# Antibody substitutions against an AFP-like domain

Our target was an AFP-like domain-containing protein from a marine sediment metagenome.

Target sequence: MAYFALEPNELKEMIKNIRDTELALGTSEKKLSKSEENLYKLARRSIIAKKNIPKGKIIEKSDLTIKRPGYGIPPKFLDIVIGRKANKDIEIDDILTWDMI

Starting antibody Fv, with VH and VL each numbered sequentially: VH: DVQLQESGPSLVKPSQTLSLTCSVTGDPAQNGYLSWIRKFPGNRLEYMGYVDGDDSTYYNPSLKSRISITRDTSKNQYYLDLNSVTTEDTATYYCANKKTQYWGQGTLVTVSA VL: DIVLTQSPATLSVTPGNSVSLSCRASQSVFSQLHWYQQKSHESPRLLIKFANELESGIPSRFSGSGSGTDFTLSINSVETEDFGMYFCQQKYEPPWTFGGGTKLEIK

Folding the sequences together gives this model.
């Protein structure tokens, strides 16, 4: 679908517009369907290990990159992740999650 | 379970391109990159490179611009091309998953005139 | 490139005895050191990951220790199926190099 090629901000706005239309139709408790949530997360980005990061290492900016999918720590938290200590071995291309740091 | 199998020619002439395929079966949800590794006569192993799910690659500098690793997601296949081969490229070639839990059985490629 | 030096090159052992295999790195690889077994006509088999973590399905007589530059693979009470080649690999700094191997053979 074309919106898989969108940047995260463009996808976010499209999802917001869908939700606003649903609310206008009187479905105030309506959420994204499970399939729409999965597509949204696939199009978004997360913080990803660019290198193997040994357990106990203080995470540096050069250890990280930002890639799809969006199931991990959102990119806006990059400055928080930098400087934290890895509490497990993180392999290259792993999606960073909060339990790893 | 994931199964990997290398295929391709067993004999390649010097200066030609060595081309191999790694066919993957089983659950492709095991995410990460796929590696190519070779074992020379004399039991020396060399990590050649990988391709990941975004088609990003890493290549061992010892192979410089001679190596290309690609994939076809619709076929669950990964490809190794090694250009301008010499007899020193004679080796058994393996593909392996990211965690190296699964290896192909290996294919011997001999480079000879 | 990080050089891994394995010693001894060949180790002869009587089944039932215990052995230790050494892998030394030219610079620290932290715990990013893995051990493989390769028997004749077989593919490498992952034994130990991250220096000391036993891979699922590997017998508990295998263990790994060390960090930084000095690493050891230990086999308690070697069995006949354990003979073959053993390789270490570092995955800290690309290229992810292997050691030259230790051949474990029957005495």
């Amino acid at each position: 679908m074309a919106y898989f090629a969108l940047e995260p901000n463009e996808l976010k706005e499209m999802i917001k517009n869908i939700r606003d239309t649903e609310l206008a139709l009187g479905t105030s408790e309506k959420k994204l369907s499970k399939s729409e949530e999965n597509l949204y997360k696939l199009a978004r980005r997360s913080i990803i290990a660019k290198k193997n990061i040994p357990k106990g290492k203080i995470i540096e900016k050069s250890d990280l990159t930002i890639k799809r999918p969006g199931y991990g720590i959102p990119p806006k938290f990059l400055d928080i992740v930098i400087g934290r200590k890895a509490n497990k071995d993180i392999e290259i291309d792993d999606i960073l999650t909060w339990d790893m740091i | 379970d994931v199964q990997l199998q290398e295929s391709g020619p067993s004999l390649v002439k010097p200066s030609q391109t060595l081309s191999l395929t790694c066919s993957v079966t089983g659950d492709p949800a095991q995410n990460g990159y796929l590696s190519w590794i070779r074992k020379f006569p004399g039991n020396r192993l060399e990590y050649m490179g990988y391709v990941d799910g975004d088609d990003s690659t890493y290549y061992n500098p010892s192979l410089k611009s001679r190596i290309s690793i690609t994939r076809d997601t619709s076929k669950n296949q990964y490809y190794l091309d090694l250009n301008s081969v010499t007899t020193e490229d004679t080796a058994t070639y393996y593909c392996a998953n990211k965690k190296t839990q699964y290896w192909g059985q290996g294919t011997l490629v001999t480079v000879s005139a | 490139d990080i050089v891994l030096t394995q010693s001894p090159a060949t180790l002869s052992v009587t089944p039932g005895n215990s052995v230790s295999l050494s892998c030394r790195a030219s610079q620290s690889v932290f715990s990013q050191l893995h051990w493989y077994q390769q028997k004749s006509h077989e593919s490498p088999r992952l034994l130990i990951k991250f220096a000391n973590e036993l891979e699922s399905g590997i017998p508990s007589r295998f263990s790994g220790s060390g960090s930084g530059t000095d690493f050891t693979l230990s086999i308690n009470s070697v069995e006949t199926e354990d003979f073959g080649m053993y390789f270490c690999q570092q995955k800290y700094e690309p290229p992810w190099t292997f050691g030259g191997g230790t051949k474990l053979e029957i005495k």

None of these antibodies was made or assayed; every structure and binding effect is a prediction.

## 1. VH D54Y

We began with VH D54Y, and predicted binding was reduced. This CDR-H2 aspartate had rested against target K67 and formed a salt bridge with it. The variant could not be placed reliably, but in this background tyrosine apparently failed to repay the lost charge pair. The starting design remained our reference, the best so far.

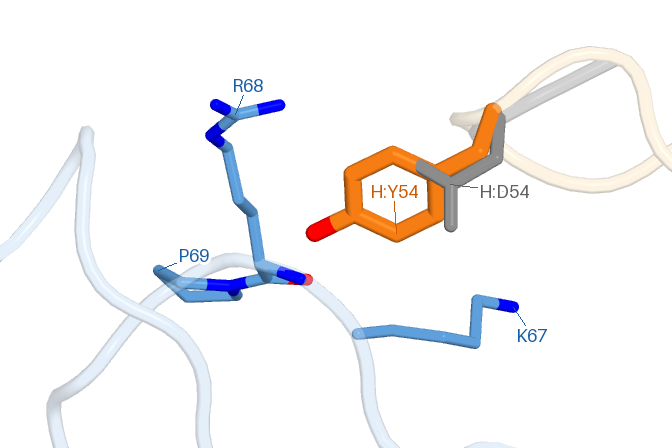
VH D54Y, overlaid on the earlier pose near target K67, R68 and P69, with the old side chain gray, the new one orange and target residues blue. These views use one predicted model apiece and draw its polar contacts as dashes; only those that persist from model to model count as bonds in the text.

## 2. VL F50R

With VL F50R, the antibody was far less likely to bind, by the model. The CDR-L2 phenylalanine had lain against target D89 and E91. You might expect arginine to suit those acids, yet no dependable structure emerged, suggesting that the ring's fit mattered more than opposite charge.

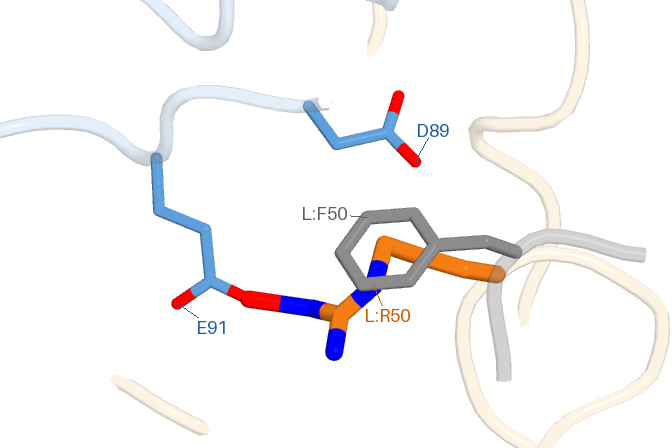
VL F50R beside target D89 and E91.

## 3. VL F50P

At the same position, VL F50P sharply reduced predicted binding. Its contacts were uncertain, but proline would offer little of the flat surface that had met target D89 and E91, and could also distort the loop.

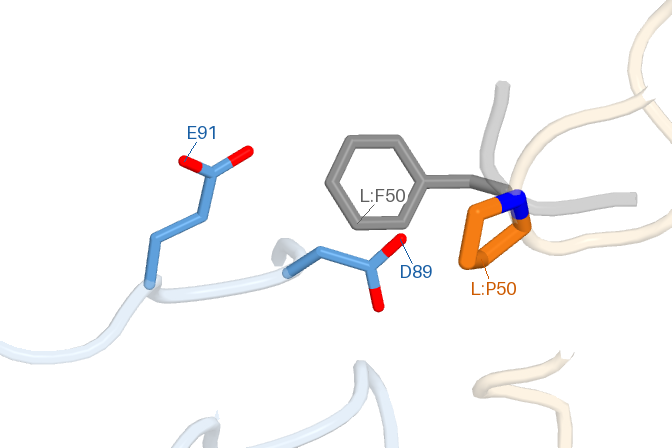
VL F50P with target D89 and E91.

## 4. VL K91I

Next came VL K91I, in CDR-L3, and predicted binding fell steeply. The lysine had hydrogen-bonded to target N52 through its backbone, which isoleucine could in principle also do. With no trustworthy pose for the variant, the contacts left this loss unexplained.

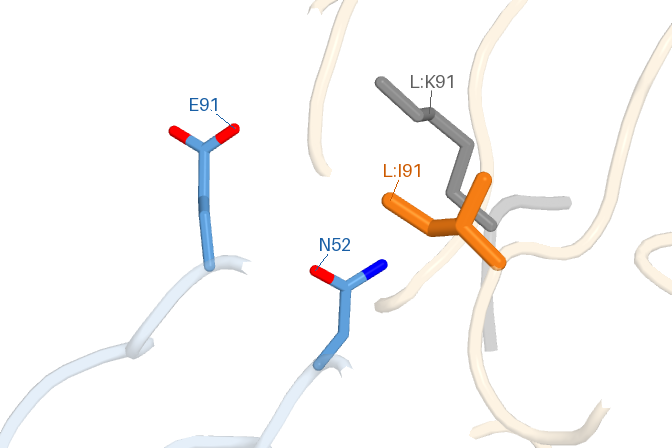
VL K91I near target N52 and E91.

## 5. VH Y50F

VH Y50F improved predicted binding. Both the old and the new CDR-H2 ring packed against target I92. The contact list therefore did not explain the gain, although shedding a hydroxyl may have suited that nonpolar neighbour. This variant became the reference.

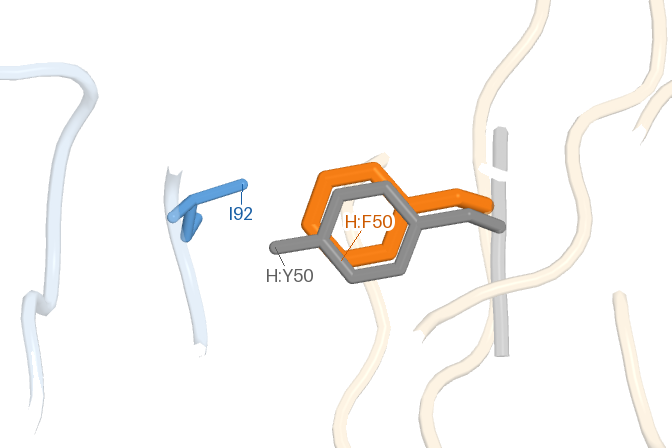
VH Y50F beside target I92.

## 6. VH G32H + VL S31G

The pair VH G32H + VL S31G made binding much less likely, by the model. VH G32, in CDR-H1, had made no lasting target contact, while VL S31, in CDR-L1, had hydrogen-bonded to target D89. The new arrangement was unresolved. Crowding by histidine or loss of the serine hydroxyl could have been responsible.

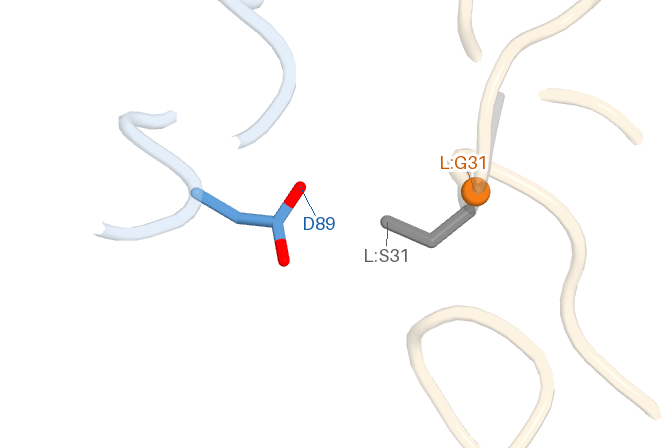
VL S31G near target D89.

## 7. VH K98T + VL Q32D

Predicted binding was greatly reduced by VH K98T + VL Q32D. Consider what that CDR-H3 lysine had done: it leaned on target E91, hydrogen-bonded to the I92 backbone and formed a salt bridge with D94. VL Q32, in CDR-L1, had touched target P54 and hydrogen-bonded to D89.

No reliable pose remained. Removing a positive charge and adding a negative one plausibly suited this acidic surface poorly, though we could not divide the blame.

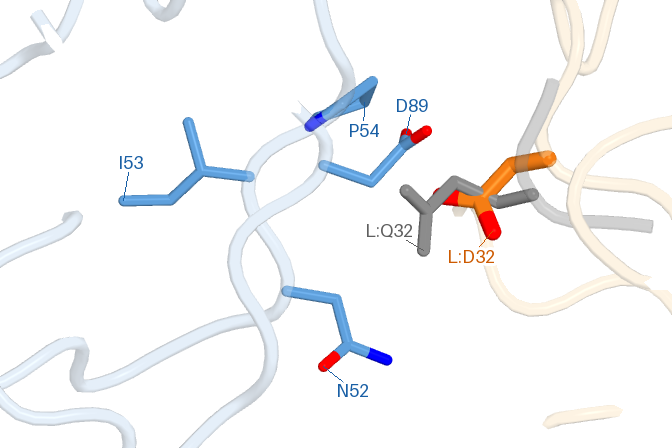
VL Q32D, overlaid on the earlier pose, with target N52, I53, P54 and D89.

## 8. VH Y33D + VL Y92F

VH Y33D + VL Y92F left the antibody far less likely to bind, by the model. VH Y33, in CDR-H1, had covered target I92, and VL Y92, in CDR-L3, had met target P54. Putting a charge beside isoleucine looked harsher than removing a hydroxyl, but the variant's contacts were uncertain and neither substitution was tried alone.

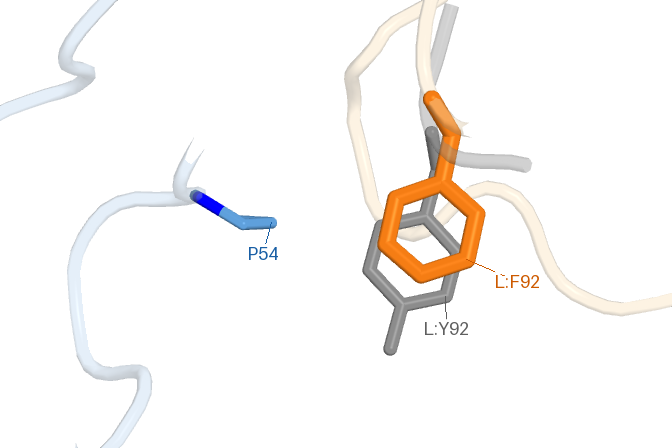
VL Y92F beside target P54.

## 9. VL F50H + VL W96I

For VL F50H + VL W96I, predicted binding dropped heavily. VL F50 had packed against target D89 and E91, whereas VL W96, in CDR-L3, had only grazed target N52 and I92. The variant found no clear placement. That agreed with the earlier losses at VL F50, although removing a bulky tryptophan might also have unsettled nearby loops.

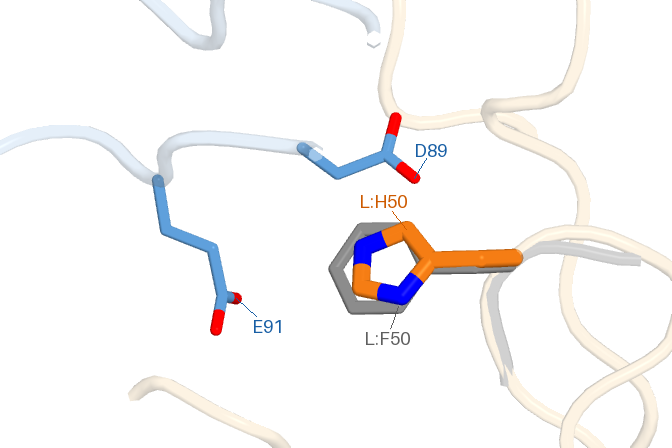
VL F50H, superposed on the earlier pose, near target D89 and E91.

## 10. VL F30D

VL F30D, in CDR-L1, strongly reduced predicted binding. The phenylalanine had rested on target P54, and aromatic rings generally pair well with proline. We had no dependable view of the aspartate, but a small, charged group probably could not replace that packing.

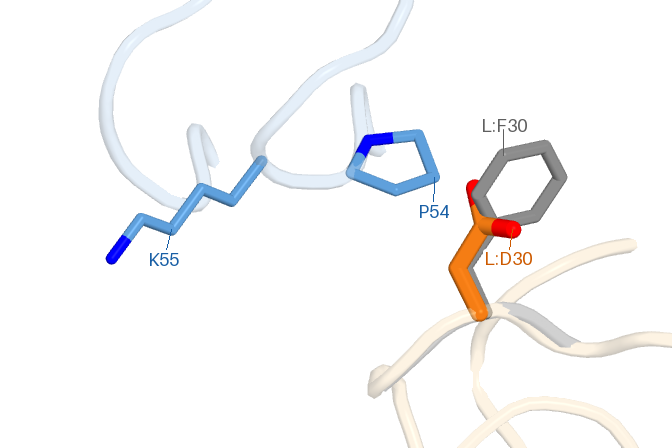
VL F30D, overlaid on the earlier pose, with target P54 and K55.

## 11. VH D54N + VH K99L

By the model, VH D54N + VH K99L was much less likely to bind. In the reference, VH D54 had formed a salt bridge with target K67, and VH K99, in CDR-H3, with target E91. The neutral replacements gave no settled complex. Either lost charge pair, or both, could have mattered.

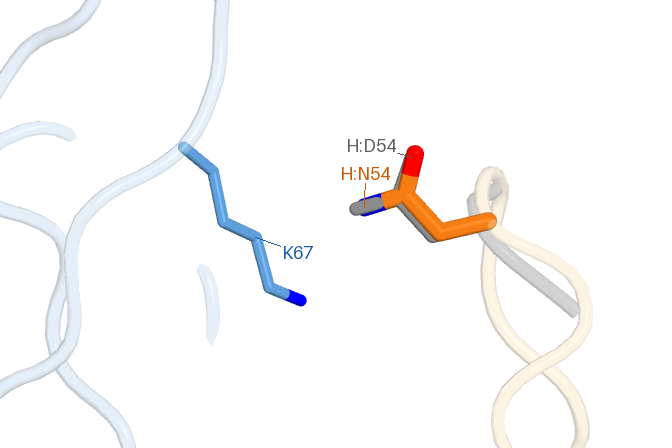
VH D54N, superposed on the earlier pose, beside target K67.

## 12. VH D52Y + VL K91H

With VH D52Y + VL K91H, we saw a large reduction in predicted binding. VH D52, in CDR-H2, had paired with target K67 while touching the like-charged target D93. The VL K91 backbone had hydrogen-bonded to target N52. The new contacts could not be assigned, but any relief from repulsion was presumably outweighed by added bulk, the lost salt bridge or the change at VL K91.

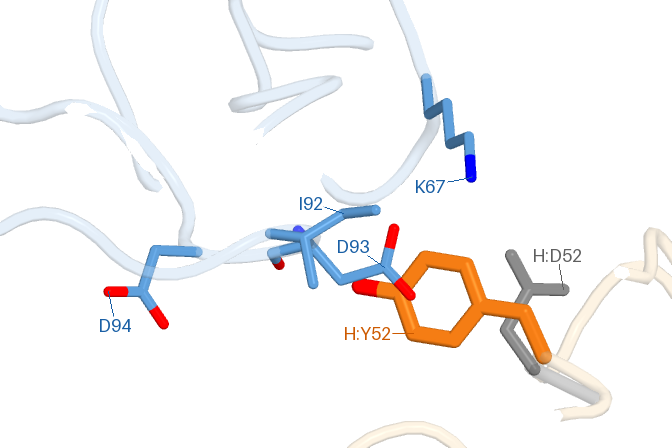
VH D52Y, overlaid on the earlier pose, with target K67, I92, D93 and D94.

## 13. VH G32Q + VL Y92D

VH G32Q + VL Y92D cut predicted binding severely. VH G32 had lacked a steady target partner, while VL Y92 had packed against target P54. The variant's pose was unreliable. As in trial 10, aspartate had replaced a ring beside that proline, but losing glycine's flexibility could also have hurt.

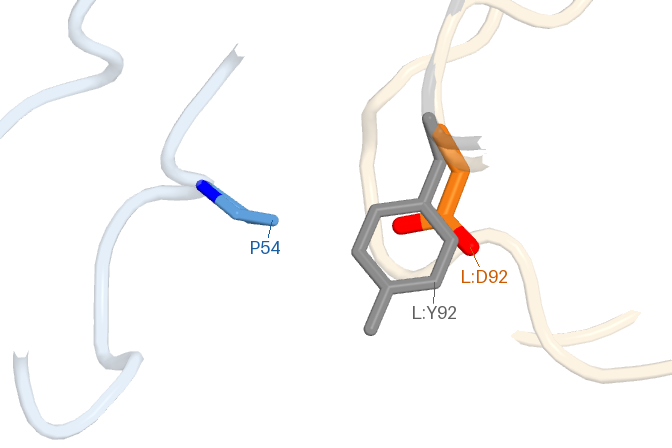
VL Y92D, superposed on the earlier pose, near target P54.

## 14. VL F30W

VL F30W made the antibody more likely to bind, by the model. Where phenylalanine had met target P54, tryptophan kept that contact and reached G56 and K57 as well. Its larger ring system probably helped by covering more of this surface. The new reference carried VH Y50F + VL F30W.

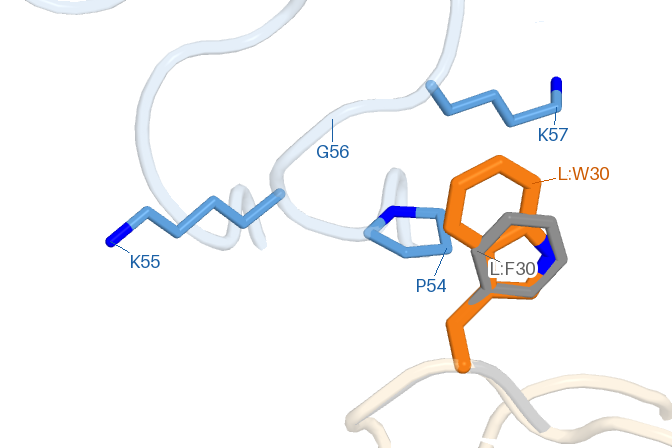
VL F30W, with the old binder overlaid on the new pose, near target P54, K55, G56 and K57.

## 15. VH Y33M + VH D54Y

Predicted binding was improved by VH Y33M + VH D54Y, and both were carried forward. Methionine, flexible and nonpolar, preserved the packing against target I92. VH Y54 gave up the salt bridge to target K67, instead lying against K67 and D93 and hydrogen-bonding to the R68 backbone. VH D52 also gained packing against target D93.

Now recall that VH D54Y alone had reduced predicted binding in trial 1. Perhaps methionine made room for the new ring. But VH Y50F and VL F30W had also arrived since then, so we could credit only the pair, in this background.

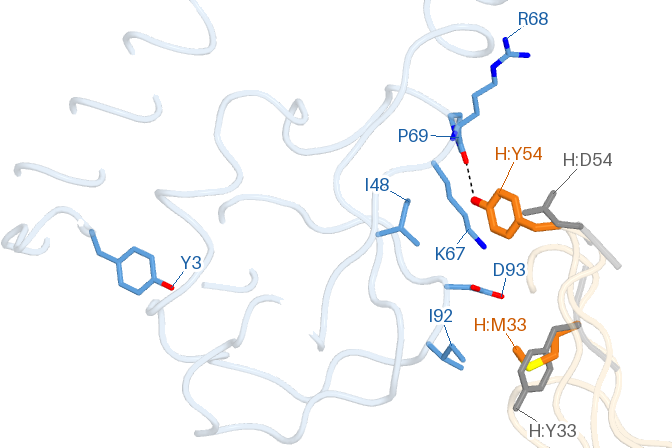
VH Y33M + VH D54Y with target Y3, I48, K67, R68, P69, I92 and D93.

## The best design and what the predictions favored

The best design combined VH Y33M + VH Y50F + VH D54Y + VL F30W. By the model, it was far more likely to bind than the start, and its interface was predicted with confidence.

Final sequence: VH: DVQLQESGPSLVKPSQTLSLTCSVTGDPAQNGMLSWIRKFPGNRLEYMGFVDGYDSTYYNPSLKSRISITRDTSKNQYYLDLNSVTTEDTATYYCANKKTQYWGQGTLVTVSA VL: DIVLTQSPATLSVTPGNSVSLSCRASQSVWSQLHWYQQKSHESPRLLIKFANELESGIPSRFSGSGSGTDFTLSINSVETEDFGMYFCQQKYEPPWTFGGGTKLEIK

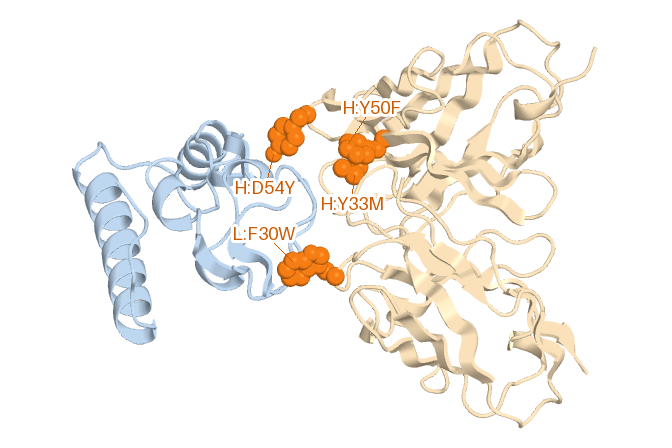
The whole final complex, with the target pale blue, the binder pale orange and side chains that differ from the start as orange spheres.

So what did this target want? The predictions favored nonpolar packing around target I92, from VH M33 and VH F50, and aromatic rings against target P54, from VL W30 and VL Y92. Along the target's acidic stretch, they favored keeping VH K98 and VH K99 opposite D94 and E91, a hydrogen bond from VL Q32 to D89, and the ring of VL F50 against D89 and E91. Near target K67, the preference depended on context: aspartate at VH 54 fared better at the start, while tyrosine belonged to the best combination.

The predictions argued against replacing VL F50 or VL K91, and against aspartate at VL 30. With less certainty, because the substitutions came in pairs, they also disfavored aspartate at VH 33, VL 32 or VL 92, neutralizing the CDR-H3 lysines, and enlarging VH G32.